The surface this nanobody covers on RelE, a bacterial translation repressor, is mostly one face of a helix and the strand beside it. The helix runs from positively charged side chains at one end to negatively charged ones at the other, with a hydrophobic patch between them.

The RelE sequence: MAWTIEFVPAAAKELKALDRQAARRIVKTLEERIAAADDPRTIGSALVGEHAGYWRWRVGDYRVIAQIEDERVTILVVRVAHRREVYR

The starting nanobody: EVQLVESGGGLVQPGGSLRLSCAASGFTYSHYYMGWFRQAPGQEREFVALISQSIRWTDYEDSAKGRFTISRDNAKNTVYLQMNSLKPEDTGVYFCAAWRKLELKLGNAKYWGQGTQVTVSS

A model of the two together, with the target as the first chain:
């Protein structure tokens, strides 16, 4: 069963603000690679420090930051931002 | 057998509204992007709107933004296109389309419906 993707409101706004091509690449990666994986952690990186408990995936120059909720089989996206801005 | 069956087309005056529906069967609906194309006589099919699988991310061609709304109902395996403020240039056959993967050329959809006629006459 594929993973469900949800966005917090701030991340949904970030995705909507991207140019069309960038948004399409991110949606493609989320729906076709990340959500379709048996374990999406295998294609991402765990964050550390003050961001411990979050996961990151790279899509070109963009980063997707999420929490993985195993009991709900849900990836909760909290950030979608350019690599230069994602930690600010 | 895969089927996409459009409905809701018709004749309407400029400024009017129509709601198109596309009922899907024969495939795992939740694994597909859904969308709409239209074709005026003598023209190529042109992209109108797309909605993603589960995120419900939407994309519209420029002339449809602000006037058309795509949505989907996973319980009914149905995608909708609410069309408001219709113009004569919106006239054409509207086709439902489905993609397993989001392609750079959206005209290469895996499945197509038969189409429903929309006529906006002034």
């Amino acid at each position: 069963m594929a993973w469900t993707i949800e966005f917090v409101p701030a991340a949904a706004k970030e995705l909507k603000a991207l140019d069309r091509q960038a948004a399409r690449r991110i949606v493609k990666t989320l729906e076709e690679r990340i959500a379709a994986a048996d374990d999406p952690r295998t294609i991402g990186s765990a964050l550390v420090g003050e961001h411990a408990g979050y996961w990151r995936w790279r899509v070109g120059d963009y980063r997707v930051i999420a929490q993985i909720e195993d009991e709900r089989v849900t990836i909760l996206v909290v950030r979608v931002a350019h690599r230069r801005e994602v930690y600010r | 057998e895969v089927q996409l069956v459009e409905s809701g087309g018709g004749l309407v005056q400029p400024g009017g509204s129509l709601r198109l529906s596309c009922a899907a069967s024969g495939f795992t609906y939740s694994h597909y992007y859904m969308g709409w194309f239209r074709q005026a006589p003598g023209q190529e099919r042109e992209f109108v709107a797309l909605i993603s699988q589960s995120i419900r991310w939407t994309d519209y061609e420029d002339s449809a933004k602000g006037r058309f709304t795509i949505s989907r109902d996973n319980a009914k395996n149905t995608v909708y296109l609410q069309m408001n403020s219709l113009k004569p240039e919106d006239t054409g056959v509207y086709f439902c389309a489905a993609w397993r993967k989001l392609e750079l050329k959206l005209g290469n959809a895996k499945y197509w419906g038969q189409g429903t006629q929309v006529t906006v006459s002034s």

All structures and binding changes here were predicted by a computational model, and none was measured. Residues are numbered sequentially along each chain, not by an antibody scheme. Edits always refer to the nanobody, and each variant was built on and compared with the reference, the best design up to that point.

The first variant changed Tyr33 to Lys and Ile55 to Trp, and the modelled interface deteriorated sharply. In CDR1, Tyr33 had hydrogen-bonded to RelE's Glu32, while Ile55 in CDR2 had nestled among the target's Ile5, Phe7, Val27 and Glu31. The variant could not be placed reliably, but tryptophan may have been too bulky for that hollow.

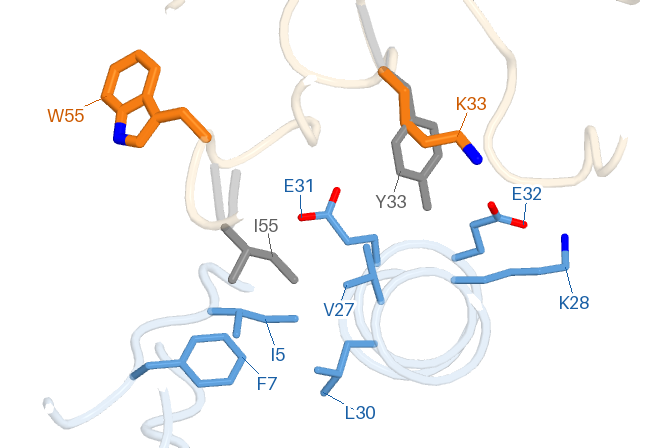
Ile55 to Trp and Tyr33 to Lys, overlaid on the reference pose near RelE's Phe7, Val27 and Glu32, with old side chains gray, new ones orange and target residues blue. The close-ups each come from a single predicted structure, whose polar contacts are dashed; only those that persist from model to model count as bonds in the text.

Changing Tyr33 to Trp, Trp57 to Tyr and Leu106 to Trp also made the interface much worse, leaving no dependable pose. Trp57 in CDR2 had covered RelE's Leu15, Ala23, Arg24 and Val27, and Leu106 in CDR3 had leaned on the same arginine. Keeping positions 33 and 57 aromatic did not protect this combination.

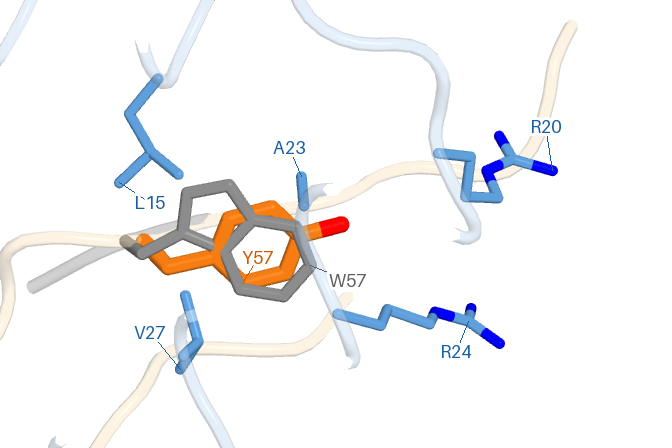
Trp57 to Tyr, overlaid on the reference pose near RelE's Leu15, Ala23, Arg24 and Val27.

With Tyr33 to Ala and Leu106 to Phe, the modelled interface deteriorated badly. No trustworthy pose emerged. Alanine cannot make tyrosine's hydrogen bond to RelE's Glu32, though crowding by the new phenylalanine could also have contributed.

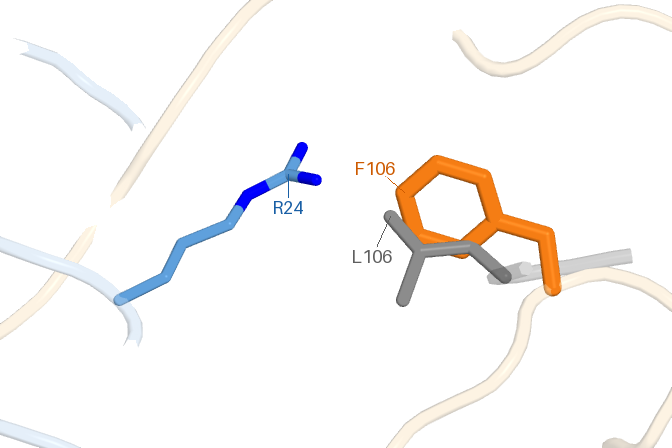
Leu106 to Phe, overlaid on the reference pose beside RelE's Arg24.

Ser54 to Thr, Ile55 to Glu and Leu102 to Ile together brought a large decline and an uncertain pose. Glu55 is a plausible culprit, since it would push a negative charge into a hydrophobic patch next to the target's own Glu31.

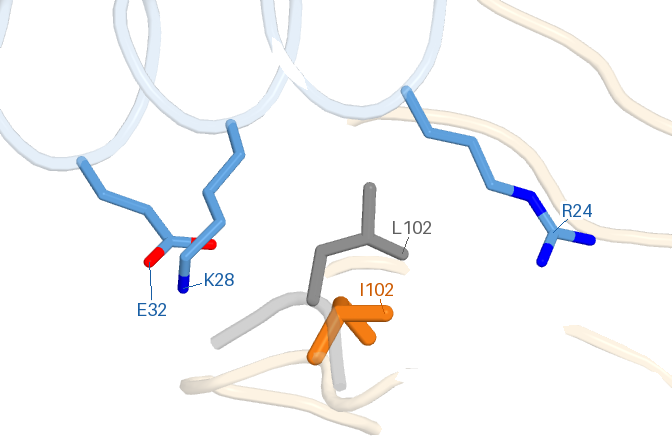
Leu102 to Ile, overlaid on the reference pose near RelE's Arg24, Lys28 and Glu32.

His31 to Arg, Trp99 to Ser and Leu102 to Ile together improved the modelled interface greatly, and this variant became the reference. Arg31 reached RelE's Ala2, where histidine had made no lasting contact. Ile102 kept leucine's packing against the target's Arg24 and Lys28 and added Val27, while position 99 stayed off the interface.

Elsewhere, the nanobody's Ser54 gained a hydrogen bond to the backbone of RelE's Ile5, and its Glu103 formed a salt bridge with RelE's Lys28. The framework residues Tyr60 and Asp62 let go of the target's Arg20. This suggests a small reseating of the binder, for which no single edit can take credit.

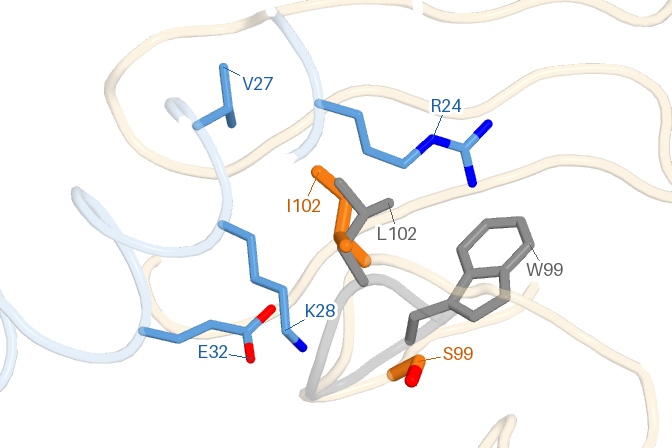
Leu102 to Ile and Trp99 to Ser, with RelE's Arg24, Val27, Lys28 and Glu32.

Next came Tyr33 to Asn and Arg100 to Asn, and the interface deteriorated steeply, with no reliable pose. Arg100 had only grazed RelE, but Tyr33 had hydrogen-bonded to both Glu31 and Glu32 on the target. Asparagine is polar too, yet probably too short to reach them.

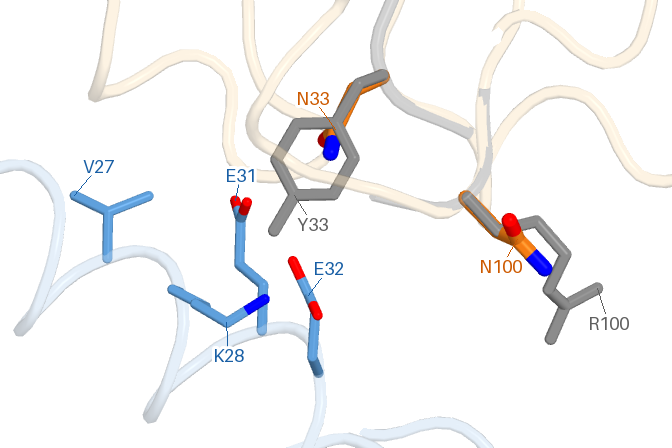
Tyr33 to Asn and Arg100 to Asn, overlaid on the reference pose near RelE's Glu31 and Glu32.

A variant carrying Gln53 to Ser, Trp57 to Tyr and Gly107 to Arg fared far worse and could not be positioned with confidence. Gly107 had no stable contact to lose. The other edits shrank side chains that had rested on RelE's helix, Gln53 against its Glu31 and Trp57 against its Ala23, Arg24 and Val27.

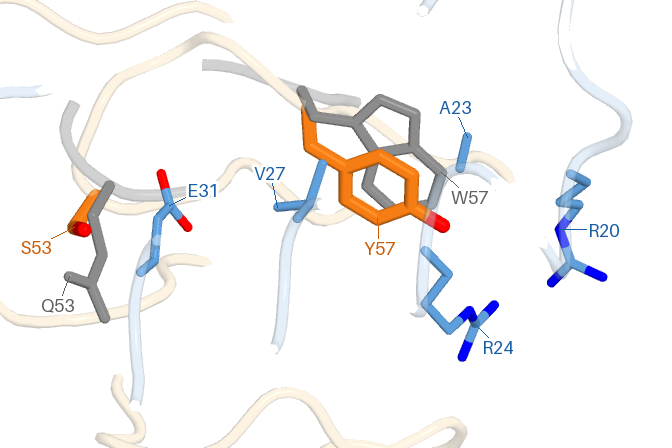
Trp57 to Tyr and Gln53 to Ser, overlaid on the reference pose near RelE's Arg24, Val27 and Glu31.

After Arg31 to Asp and Ser52 to Glu, the modelled interface deteriorated severely and the pose became uncertain. The nanobody's Arg31 had touched RelE's Ala2, and Ser52 had hydrogen-bonded to RelE's Glu31. The acidic end of the helix would be expected to repel the added negative charge.

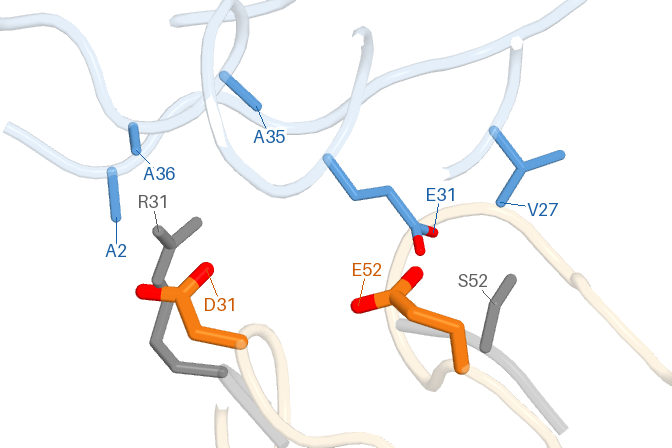
Arg31 to Asp and Ser52 to Glu, overlaid on the reference pose near RelE's Ala2 and Glu31.

With Tyr29 to Phe and Gln53 to Met, the modelled interface improved, and both edits were carried forward. Position 29 made no persistent target contact either way. Met53 kept glutamine's packing and backbone hydrogen bond with RelE's Glu31, so the contacts do not explain the gain.

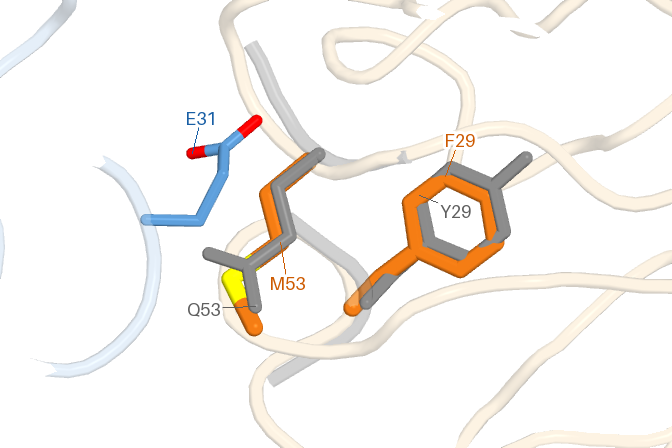
Gln53 to Met and Tyr29 to Phe, with RelE's Glu31.

Combining Met53 to Arg, Trp57 to Tyr and Lys101 to Arg caused a large deterioration. Arg53 still engaged RelE's Glu31, but Tyr57 lacked tryptophan's contact with the target's Arg20, and Arg101 found no steady partner. The nanobody's Ser54 also lost its hold on the strand, suggesting that CDR2 had loosened on both sides.

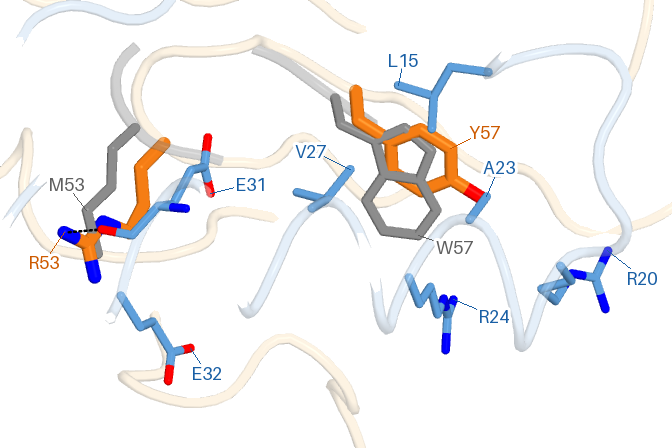
Trp57 to Tyr and Met53 to Arg, with RelE's Arg20, Arg24, Val27 and Glu31.

Ser52 to Gly, Ser54 to Tyr and Ile102 to Val left the interface much poorer. Gly52 lost the hydrogen bond to RelE's Glu31, Tyr54 lost the contacts with its Thr4 and Ile5, and the shorter Val102 no longer reached its Val27. Any of these losses could have mattered.

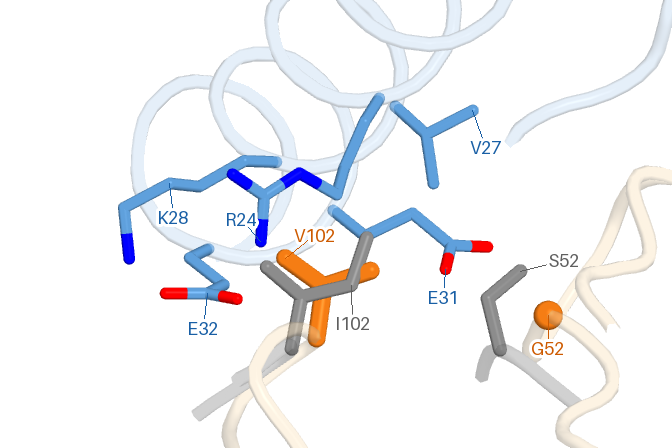
Ile102 to Val and Ser52 to Gly, with RelE's Arg24, Val27, Lys28 and Glu31.

With Trp57 to Val, Thr58 to Val and Glu103 to Tyr, the modelled interface deteriorated heavily, and no convincing pose remained. Valine could hardly cover the stretch of helix that tryptophan had, and neutral tyrosine cannot preserve Glu103's salt bridge to RelE's Lys28.

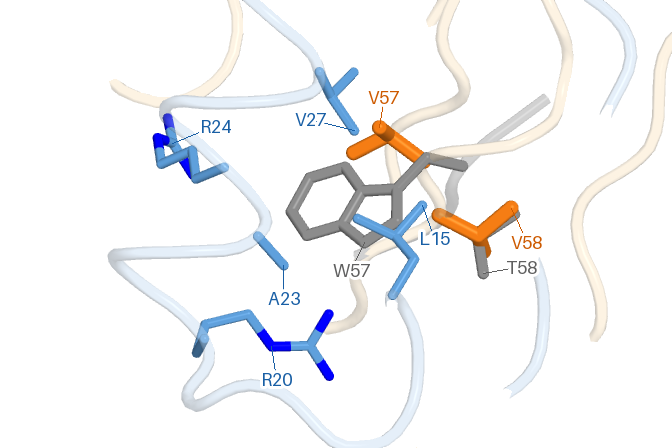
Trp57 to Val and Thr58 to Val, overlaid on the reference pose near RelE's Arg20, Arg24 and Val27.

Changing Thr58 to Asn, Asp59 to Ser and Leu104 to Met worsened the interface, though less drastically. Asn58 retained the backbone hydrogen bond to RelE's Arg20, and position 104 remained without a partner. The likeliest cost was the loss of Asp59's salt bridges to the target's Arg20 and Arg24.

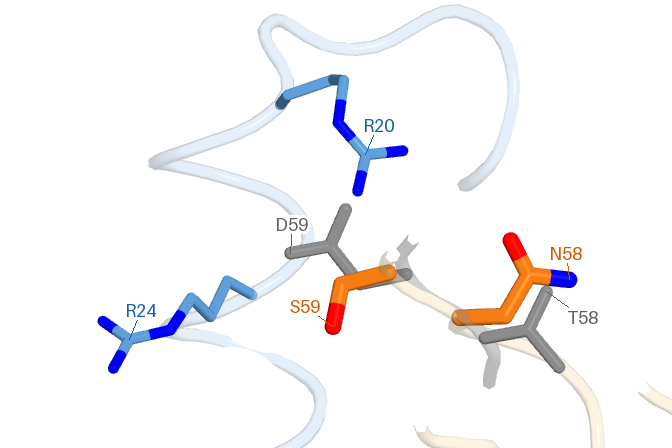
Asp59 to Ser and Thr58 to Asn, with RelE's Arg20 and Arg24.

Ser52 to Arg, Met53 to Trp and Trp57 to Tyr produced a steep decline, with no credible pose. Two bulkier side chains may have crowded RelE's Glu31. Tyr57 had again appeared in a much poorer variant, though always alongside other edits.

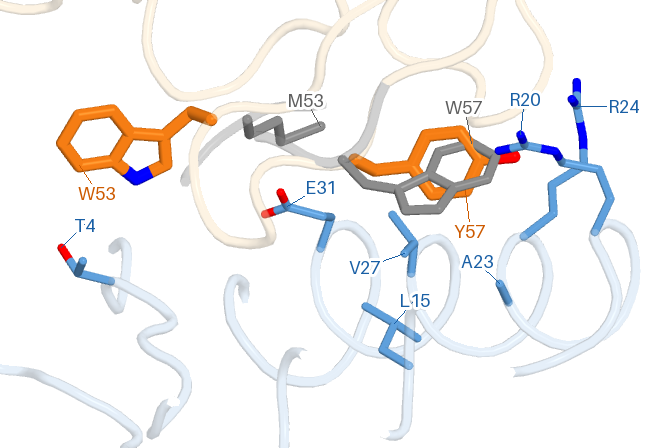
Trp57 to Tyr and Met53 to Trp, overlaid on the reference pose near RelE's Arg24, Val27 and Glu31.

Arg31 to Tyr, Ile55 to His and Ile102 to Gln made the modelled interface far worse and left the pose in doubt. Both isoleucines had pressed against RelE's Val27, and Ile55 had also touched the target's Ile5, Phe7 and Leu30. More polar side chains probably suited this hydrophobic patch poorly.

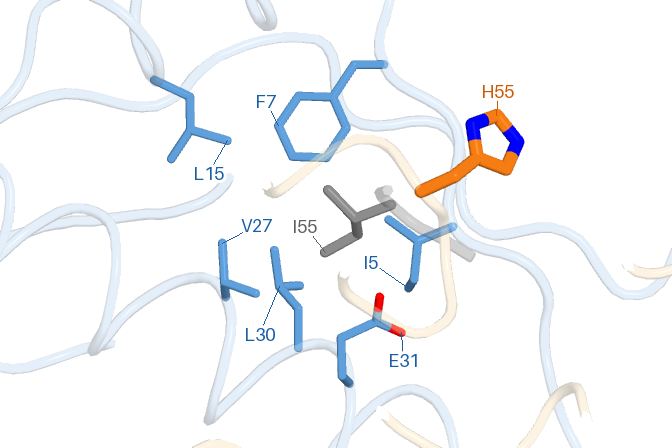
Ile55 to His, overlaid on the reference pose near RelE's Ile5, Phe7, Val27 and Leu30.

When Ser54 to Pro was combined with Asp59 to Lys and Leu104 to Phe, the modelled interface deteriorated sharply. The pose was unresolved, but chemistry suggests two reasons. Proline cannot donate serine's hydrogen bond to RelE's Ile5, and Lys59 would face two target arginines with a like charge.

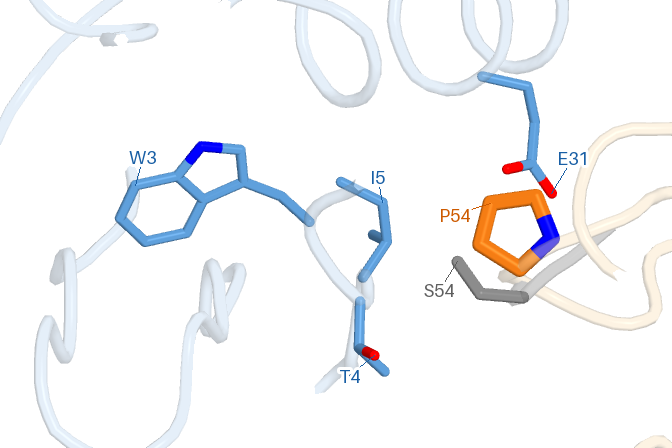
Ser54 to Pro, overlaid on the reference pose near RelE's Thr4, Ile5 and Glu31.

Following Met53 to His and Arg56 to His, the modelled interface deteriorated. His53 kept methionine's contacts, and His56 gained packing against RelE's Phe7 and Ala12. However, the nanobody's Ser52 lost its hydrogen bond and packing with the target's Glu31, which may have outweighed the gains.

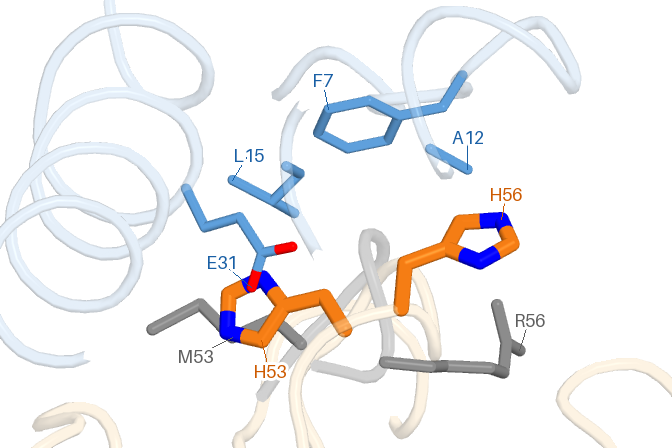
Met53 to His and Arg56 to His, with RelE's Phe7, Ala12 and Glu31.

The best design overall carried Tyr29 to Phe, His31 to Arg, Gln53 to Met, Trp99 to Ser and Leu102 to Ile. Its interface was confidently predicted and ranked far above that of the starting nanobody.

Its sequence: EVQLVESGGGLVQPGGSLRLSCAASGFTFSRYYMGWFRQAPGQEREFVALISMSIRWTDYEDSAKGRFTISRDNAKNTVYLQMNSLKPEDTGVYFCAASRKIELKLGNAKYWGQGTQVTVSS

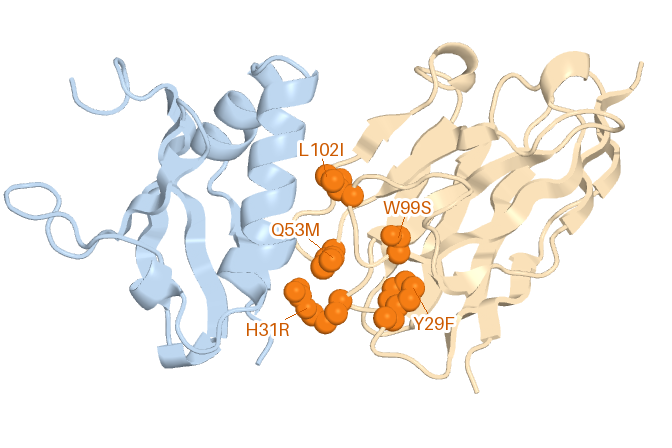
The final complex, with RelE pale blue, the nanobody pale orange and the side chains that differ from the start as orange spheres.

For this face of RelE, the predictions favor a hydrophobic centre with matched polar groups around it. On the binder, that means Ile55, Trp57 and Ile102 gathered around the target's Val27. Toward RelE's Glu31 and Glu32 they favor the hydrogen-bond donors Tyr33 and Ser52, with a small Ser54 reaching the strand. Acidic side chains at binder positions 59 and 103 pair with the target's Arg20, Arg24 and Lys28. Because edits always came in groups, each preference is an inference. With that caution, the predictions argue against polar or bulky residues at binder position 55, smaller ones at 57, replacing Tyr33, and putting like charges opposite either end of the helix.